# Side-chain substitutions in a minibinder against an AbiEii/AbiGii family toxin

The target is a bacterial nucleotidyl transferase of the AbiEii/AbiGii toxin family, possibly a single domain of the protein.

Target sequence: MKNSIVIKIPFGFKGELYEPKSRIDLDLWMRREQGDFDKLIRQVAYENGIGSYSYELEVMESSEAFYESPTGLAKPFWNEEAEHFDFEGFMQHWQEMQAQAVLKDIHQAIFGEPLDVDSATYQAMLKAYWAGQKARTTNNLL

Starting minibinder, 88 residues: DEERVRRRLRNFSPQEHERYLERRLRAFERLARVIADHGLVDEAFGREVELLRRLYFGEGGFADKLSPDFRREALRRIEYLLRFARSQ

Co-folded model of the target and the binder:
Amino acid sequence: MKNSIVIKIPFGFKGELYEPKSRIDLDLWMRREQGDFDKLIRQVAYENGIGSYSYELEVMESSEAFYESPTGLAKPFWNEEAEHFDFEGFMQHWQEMQAQAVLKDIHQAIFGEPLDVDSATYQAMLKAYWAGQKARTTNNLL
Amino acid sequence: DEERVRRRLRNFSPQEHERYLERRLRAFERLARVIADHGLVDEAFGREVELLRRLYFGEGGFADKLSPDFRREALRRIEYLLRFARSQ
């Protein structure tokens, strides 16, 4: 199952109506673009035939974005009534899930037992993991 | 569409409001430069900036979610963009 969400950015330009729309692979976006929202918008433009140096893109970038149809780990961060997606909450949770998978493998390899994610051991391992990683990302508060 | 946007913005944290407003203002300022430099005609520009003004500084707007310094600067930027739009 893929973690994804649909983004649509309707806009008008020179009497034409544009509705660029893409389903965004959130896993690829986190890995490749480190959650950079500007690059997400440019990806939508590219996928919908809107040129990188076009006037259409300038208007699109000034236009309102709308979201729908989350999948996987994106679902808990989606408020359907408000049509609001909590990107910051999703990104934080996504990063913890990546860390958790690594820590589970390490724990199994060393102790031969499953890691209990509700345990103090898990919390200690997670804190050590983040300390080793440092807060490397420039703040992606979308 | 205005009501859809208002519903979304009601759920924003103060940080989300500032990031959103900063992104929108930067995009409008870039577009204004393109309009001025290349003589582009964009009839929607003024309407879209006015919508942004209403969302934050109109009745029931979200200006109170912004820090005081950010709020003051954002209003100044919006007012400039509206004057620009009227001059076109």

The site on the target is largely acidic, with Glu58, Glu61, Glu64 and Glu83 set among Ser62 and the rings of Tyr55, Phe66 and His84. The binder meets it with its first two helices and nearby loops.

All structures and binding outcomes here come from computation, not from measurement. Each trial makes substitutions in the baseline, the best binder so far, and is compared with it.

## Trial 1: Arg8Tyr/Leu40Phe

Arg8, in the binder's first helix, forms a salt bridge with target Glu64, hydrogen-bonds to the target backbone at Ala65 and Ala82, and lies against Glu83 and His84. Binder Leu40, in a loop, touches target Phe13 and Tyr55.

The variant ranks far lower and cannot be placed reliably on the target. Losing a positive charge beside Glu64 is a plausible cause, though Leu40Phe may contribute.

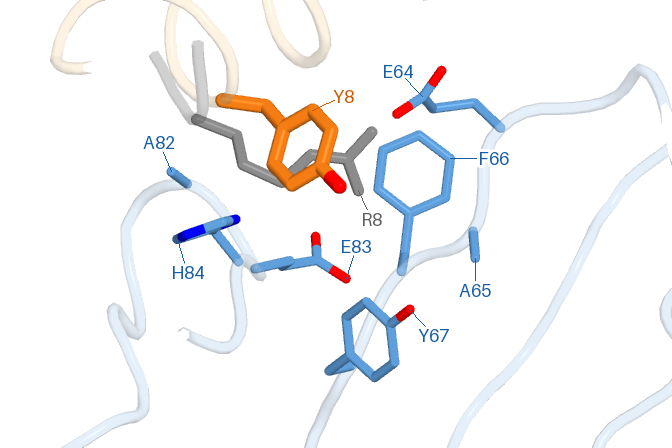
Arg8Tyr near target Glu64, Ala65, Glu83 and His84, with the old side chain gray, the new one orange and target residues blue. Dashes in these pictures mark polar contacts in a single prediction; some don't hold up in repeat predictions, and the text doesn't count them.

## Trial 2: Phe28Val

Phe28, in the binder's second helix, rests against target Ser62. With valine there, predicted affinity is much lower, and no dependable binding arrangement emerges. A short, branched side chain probably cannot fill the space the ring occupies.

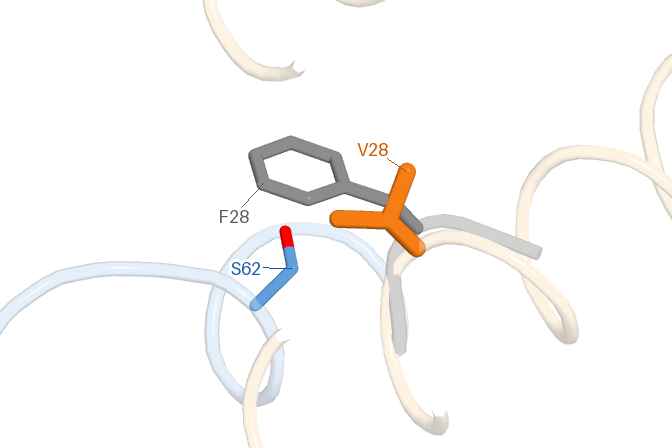
Phe28Val beside target Ser62.

## Trial 3: Arg8Ile/Leu31Val

Binder Arg8 pairs with target Glu64, while Leu31, in the second helix, contacts target Glu58 and Val59. These substitutions are predicted to impair binding severely.

The geometry of the complex is uncertain. Lost charge, reduced packing and the poor fit of β-branched residues in helices could each play a part.

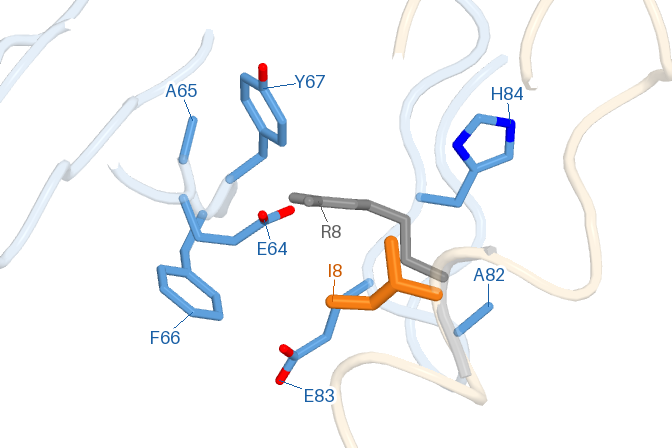
Arg8Ile, overlaid on the baseline pose, near target Glu64, Ala65, Glu83 and His84.

## Trial 4: Arg8Lys/Asn11Ala

Binder Arg8 spans the target from Glu64 to His84. A helical turn away, Asn11 hydrogen-bonds to target Asn79 and touches Ala82. The variant outperforms the baseline in silico by a wide margin, and both substitutions carry forward.

Lys8 keeps the salt bridge to target Glu64 and the hydrogen bond to Ala65, while Ala11 only grazes the surface. Binder Arg7 also loosens from target Glu81 and Ala82, so the contacts do not readily explain the gain. Lysine may fit more easily, or alanine may steady the helix.

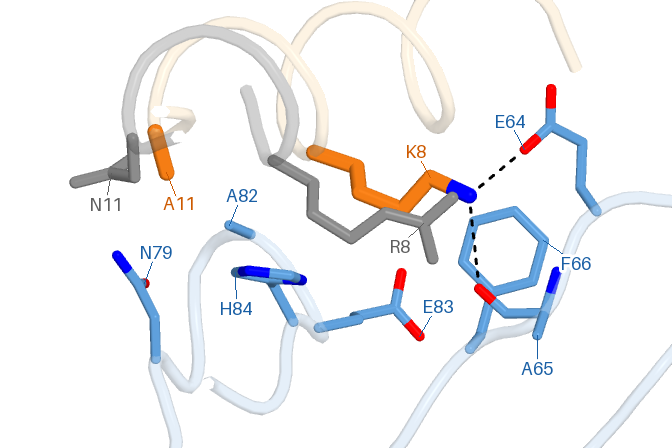
Arg8Lys/Asn11Ala with target Glu64, Ala65, Asn79 and Ala82.

## Trial 5: Tyr20Arg

Tyr20, in the binder's second helix, lies against target Glu64 and hydrogen-bonds to it. The arginine variant is predicted to bind far more weakly.

Arg20 makes a salt bridge with Glu64, but binder Leu31 and Val34 lose their packing against target Glu58. Binder Lys8 and Arg24 already pair with Glu64, so another cation may crowd them and shift the helix.

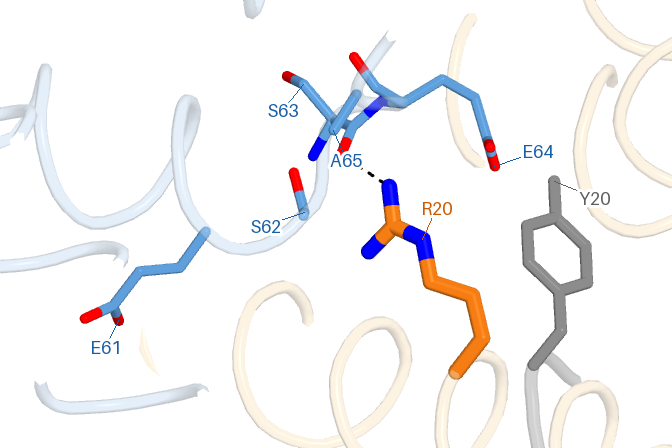
Tyr20Arg near target Glu61, Ser62 and Glu64.

## Trial 6: Arg19Asp/Val34Lys

In the baseline's second helix, Arg19 forms a salt bridge with target Glu88, and Val34 touches target Tyr55 and Glu58. The pair ranks lower.

Asp19 finds no lasting partner, whereas Lys34 keeps valine's neighbors without gaining a salt bridge. Reversing the charge near Glu88 is a likely cost, although it is not tested alone.

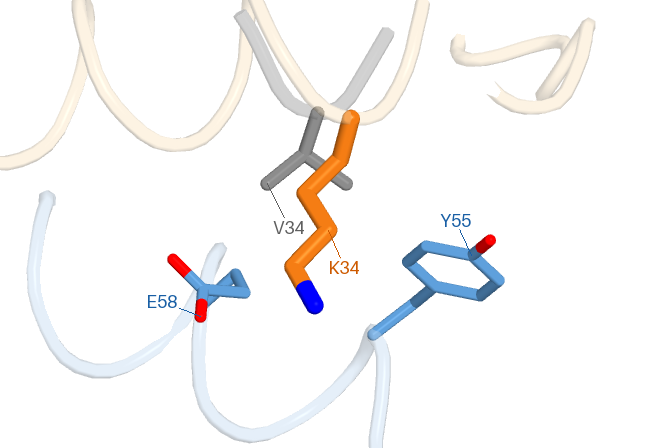
Val34Lys beside target Tyr55 and Glu58.

## Trial 7: Phe28Leu

Leucine replaces the binder ring that sits against target Ser62. Predicted affinity is sharply lower.

Leu28 still reaches Ser62, but packing is lost between binder Arg24 and target Glu64, and between binder Leu31 and target Glu58. Together with the valine result, this suggests that the ring supports the surrounding interface in a way that smaller hydrophobic groups cannot.

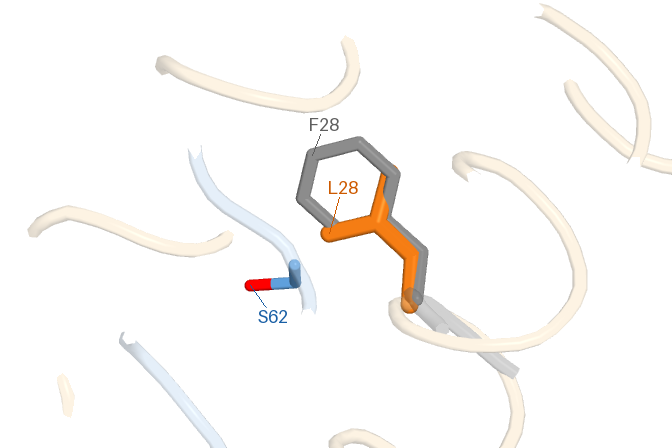
Phe28Leu beside target Ser62.

## Trial 8: Phe12Met

Phe12, in the loop between the binder's first two helices, contacts target His84. Methionine is predicted to improve binding and joins the baseline.

Met12 keeps that contact, and binder Lys8 and Ala11 now settle against His84 too, with Lys8 also reaching target Phe66. A flexible side chain may let the first helix sit closer than a rigid ring allows.

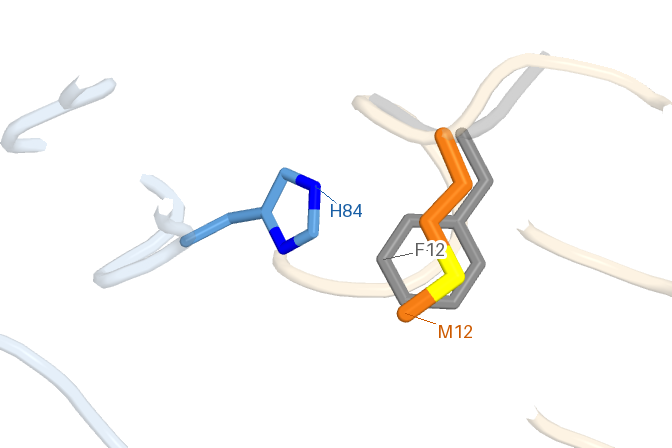
Phe12Met next to target His84.

## Trial 9: Arg7Lys

Arg7, in the binder's first helix, only brushes target Glu81, Ala82 and Glu83. Predicted affinity is essentially unchanged with lysine, and the baseline stays.

Lys7 is similarly detached. Keeping the charge at such a peripheral position probably alters little.

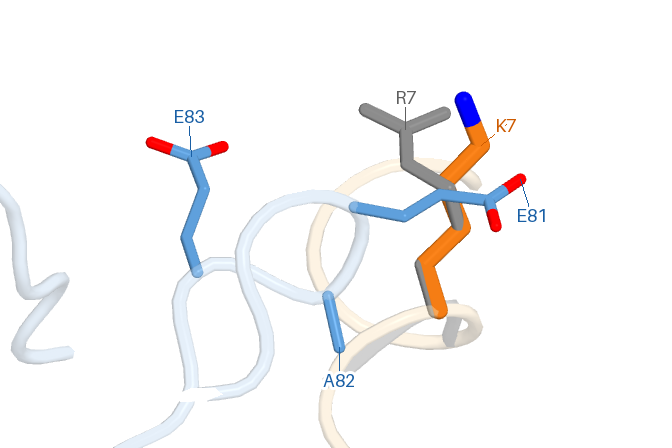
Arg7Lys near target Glu81, Ala82 and Glu83.

## Trial 10: Arg19Tyr/Arg24Phe

Binder Arg19 pairs with target Glu88. Arg24, further along the second helix, forms a salt bridge with target Glu64 and hydrogen-bonds to the backbone of Ser62. The variant underperforms heavily in silico.

Its position on the target is unresolved. Neither aromatic residue can form a salt bridge, which may explain the drop, but their separate effects are unknown.

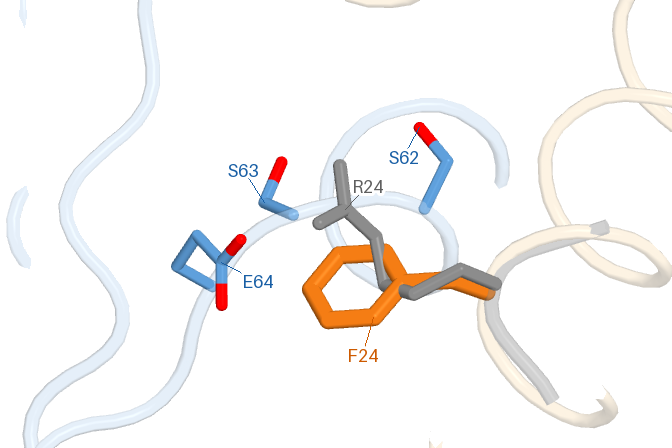
Arg24Phe, overlaid on the baseline pose, with target Ser62, Ser63 and Glu64.

## Trial 11: Arg4Lys/Phe28Ser

Arg4, in the binder's first helix, lies on target Phe66 and pairs with Glu83, close to the target's own Lys8. Binder Phe28 contacts target Ser62. This combination ranks far lower.

Lys4 preserves arginine's contacts, while Ser28 hardly reaches the target. Given the earlier substitutions at position 28, the missing ring is the likelier cause.

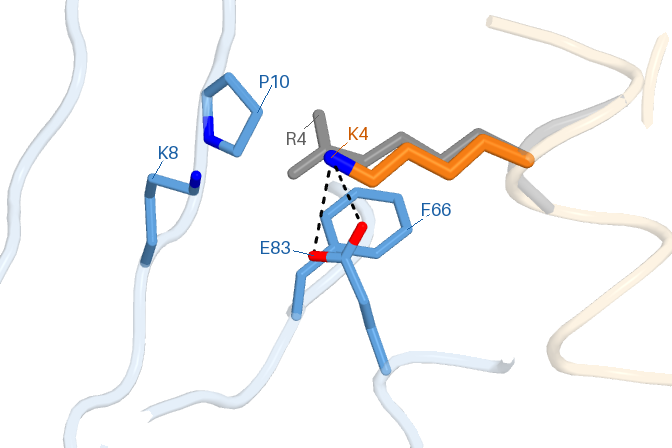
Binder Arg4Lys among target Lys8, Pro10, Phe66 and Glu83.

## Trial 12: Arg30Ser/Leu31Arg

In the binder's second helix, Arg30 forms salt bridges with target Glu58 and Glu61, and Leu31 touches target Glu58 and Val59. The variant is predicted to bind more tightly and becomes the baseline.

Ser30 hydrogen-bonds to Glu58. Arg31 lies along target Tyr55 and Val59, hydrogen-bonds to Tyr55 and Ser62, and makes a backbone hydrogen bond with Glu58. Binder Ile35 and Asp42 also engage Tyr55 as binder His38 lets go. Arginine's long stem may stand in for leucine while its tip adds polar contacts, though the gain belongs to the pair.

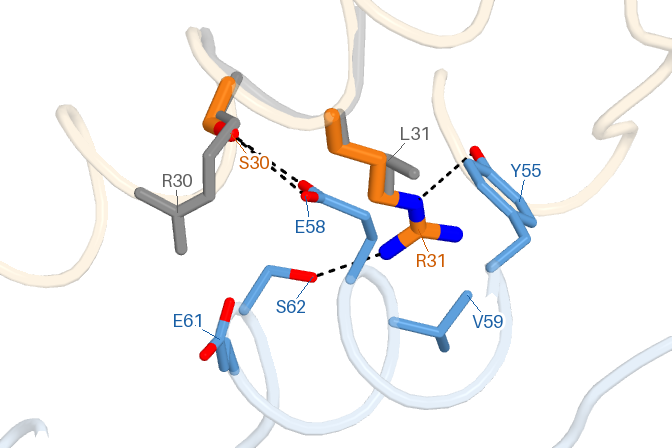
Arg30Ser/Leu31Arg with target Tyr55, Glu58, Val59, Glu61 and Ser62.

## Trial 13: Met12Asn/Arg23Tyr

Binder Met12 touches target His84, and Arg23, in the second helix, rests on target Phe37. Replacing both is predicted to impair binding greatly.

Asn12 hydrogen-bonds to His84, and Tyr23 contacts target Phe37 and Leu142. Meanwhile, binder Glu16 loses its hydrogen bond to His84 and sits near target Glu88. Poorer packing around the histidine and repulsion between the acids may outweigh the new contacts.

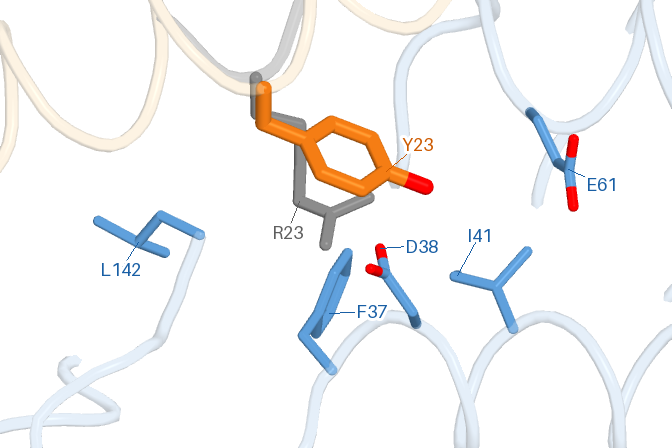
Arg23Tyr near target Phe37, Glu61 and Leu142.

## Trial 14: Arg7Glu/Phe28Tyr

Binder Arg7 skims target Glu81 and Ala82, while binder Phe28 meets target Ser62. The variant underperforms in silico.

Glu7 touches Ala82, and Tyr28 adds a hydrogen bond to the Ser62 backbone, but binder Arg31 loses its backbone hydrogen bond with target Glu58. Either an acid near Glu81 or a hydroxyl in a snug space could be responsible.

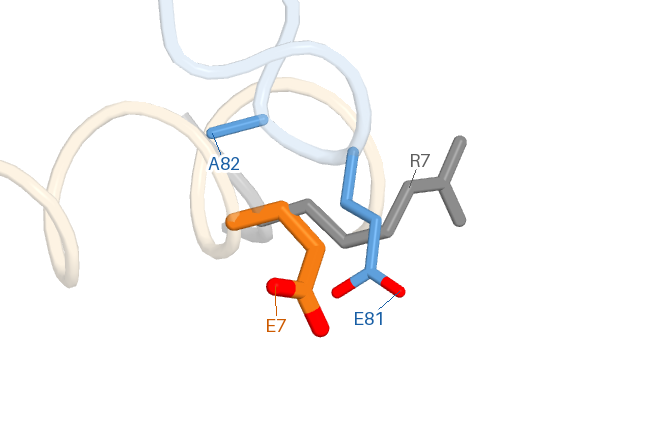
Arg7Glu beside target Glu81 and Ala82.

## Trial 15: Ala27Pro/Phe28Leu

These neighbors in the binder's second helix both lie against target Ser62. Predicted affinity is lower when they are replaced.

Both new residues still touch Ser62, and Pro27 also reaches target Glu61, but the backbone hydrogen bond between binder Arg31 and target Glu58 disappears. Leucine was already unfavorable alone, so proline's effect is unclear, despite its tendency to distort helices.

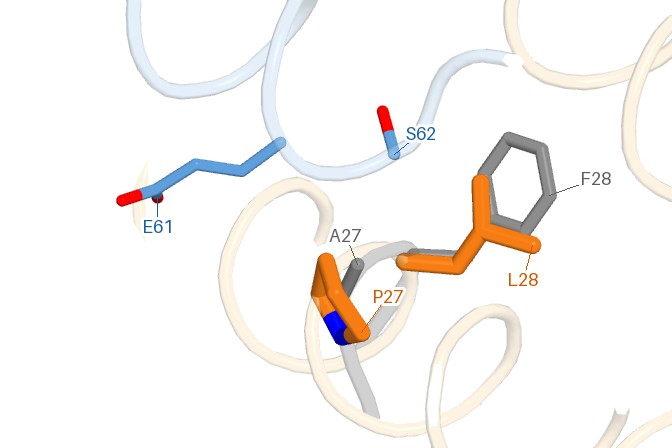
Ala27Pro/Phe28Leu with target Glu61 and Ser62.

## Trial 16: Ser30His

Binder Ser30 hydrogen-bonds to target Glu58. Histidine ranks about level with it, and serine stays.

His30 keeps that bond and adds packing against Glu58, while binder Arg31 loses its backbone hydrogen bond there. The changes may offset each other.

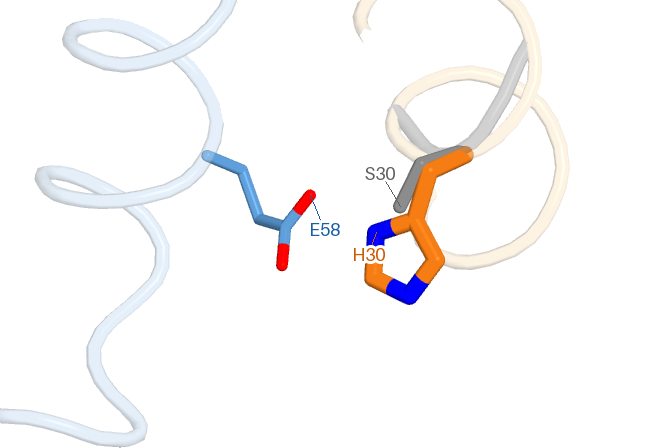
Ser30His next to target Glu58.

## Trial 17: Arg7Phe/Arg23Tyr

Binder Arg7 makes glancing contact with target Glu81 and Ala82, and binder Arg23 leans on target Phe37. The variant is predicted to bind more weakly.

Phe7 remains peripheral, while Tyr23 keeps the Phe37 contact and hydrogen-bonds to the backbone of target Glu61. These contacts do not explain the decline, which may reflect less positive charge facing an acidic surface.

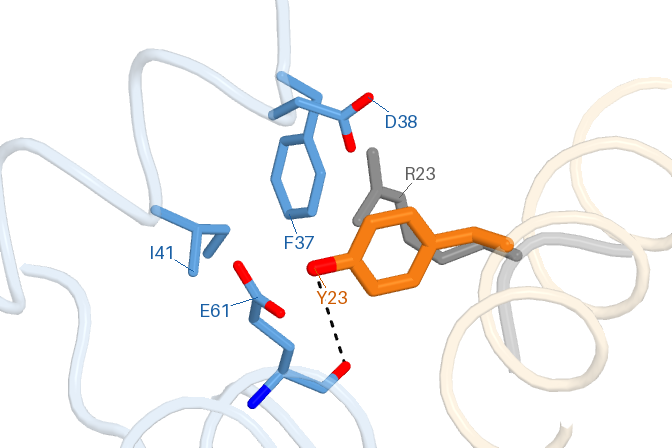
Arg23Tyr among target Phe37, Asp38, Ile41 and Glu61.

## Trial 18: Lys8Arg/Ile35Leu

Binder Lys8 bonds with target Glu64 and Ala65 and touches Phe66 and His84. Ile35, in the binder's second helix, contacts target Tyr55. This pair ranks lower than the baseline.

Arg8 recovers its starting contacts and Leu35 still meets Tyr55, but binder Leu40 parts from that ring. The result fits a preference for lysine at position 8, although neither this trial nor trial 4 isolates it.

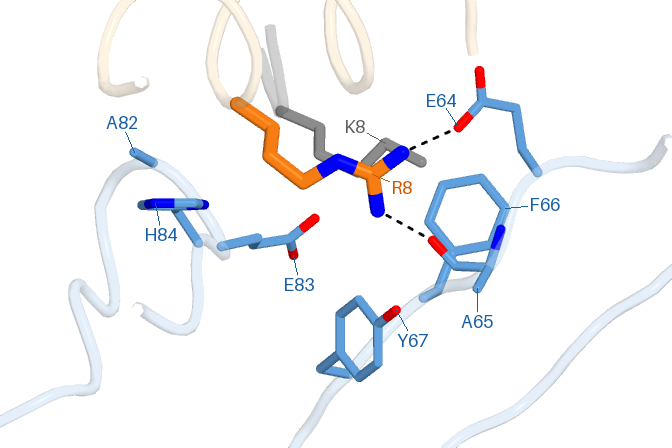
Binder Lys8Arg with target Glu64, Ala65, Phe66, Ala82 and His84.

## Trial 19: Arg4Tyr

Binder Arg4 lies on target Phe66 and forms a salt bridge with Glu83. With tyrosine, predicted affinity is far lower.

Tyr4 touches both target residues but cannot supply the charge. Since lysine retained the salt bridge in trial 11, a cation may be what this position needs, even with target Lys8 nearby.

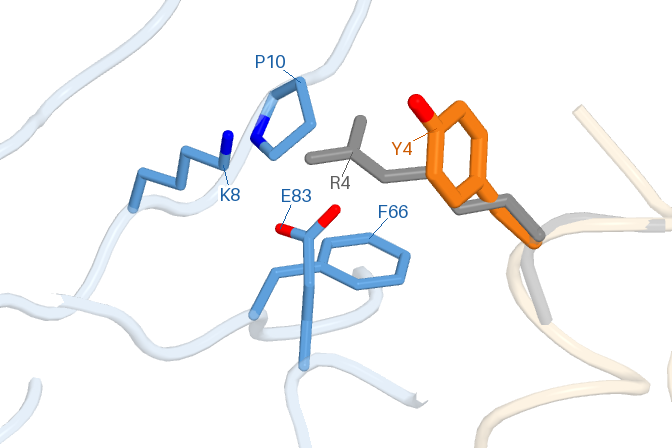
Arg4Tyr among target Lys8, Pro10, Phe66 and Glu83.

## The highest-ranked design

The best design comes from trial 12 and carries Arg8Lys/Asn11Ala/Phe12Met/Arg30Ser/Leu31Arg. It is predicted to bind far more tightly than the starting minibinder.

Final sequence: DEERVRRKLRAMSPQEHERYLERRLRAFESRARVIADHGLVDEAFGREVELLRRLYFGEGGFADKLSPDFRREALRRIEYLLRFARSQ

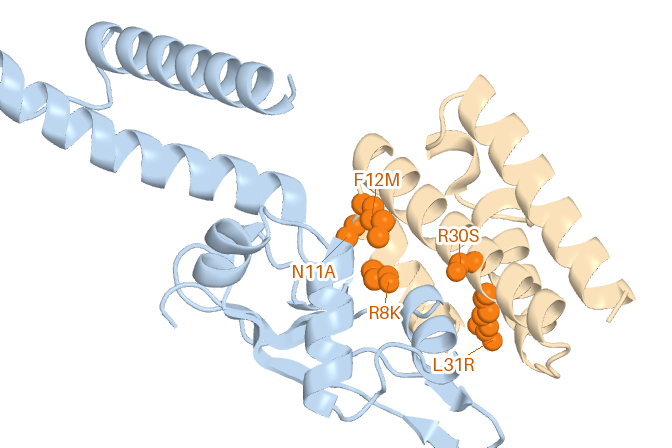
The whole final complex, with the target pale blue, the binder pale orange and side chains that differ from the start as orange spheres.

## What this target wants from a binder

The predictions favor well-placed positive charges. Binder Lys8 and Arg24 pair with target Glu64, supported by a hydrogen bond from the binder's neutral Tyr20. Binder Arg4 pairs with target Glu83, and binder Arg19 probably helps through target Glu88.

They also favor specific shapes: phenylalanine at binder position 28 against target Ser62, and flexible Met12, beside small Ala11, against target His84. Arginine at binder position 31, introduced with Ser30, links target Tyr55 and Ser62. Binder position 30 also accepts histidine, and position 7 accepts lysine.

The clearest things to avoid, according to the predictions, are a smaller residue at binder position 28, arginine at 20 and tyrosine at 4. Paired substitutions argue less directly against removing the positive charges at 8, 19, 23 and 24. Even on this acidic site, a new salt bridge or hydrogen bond has to be weighed against the neighboring contacts it may disturb.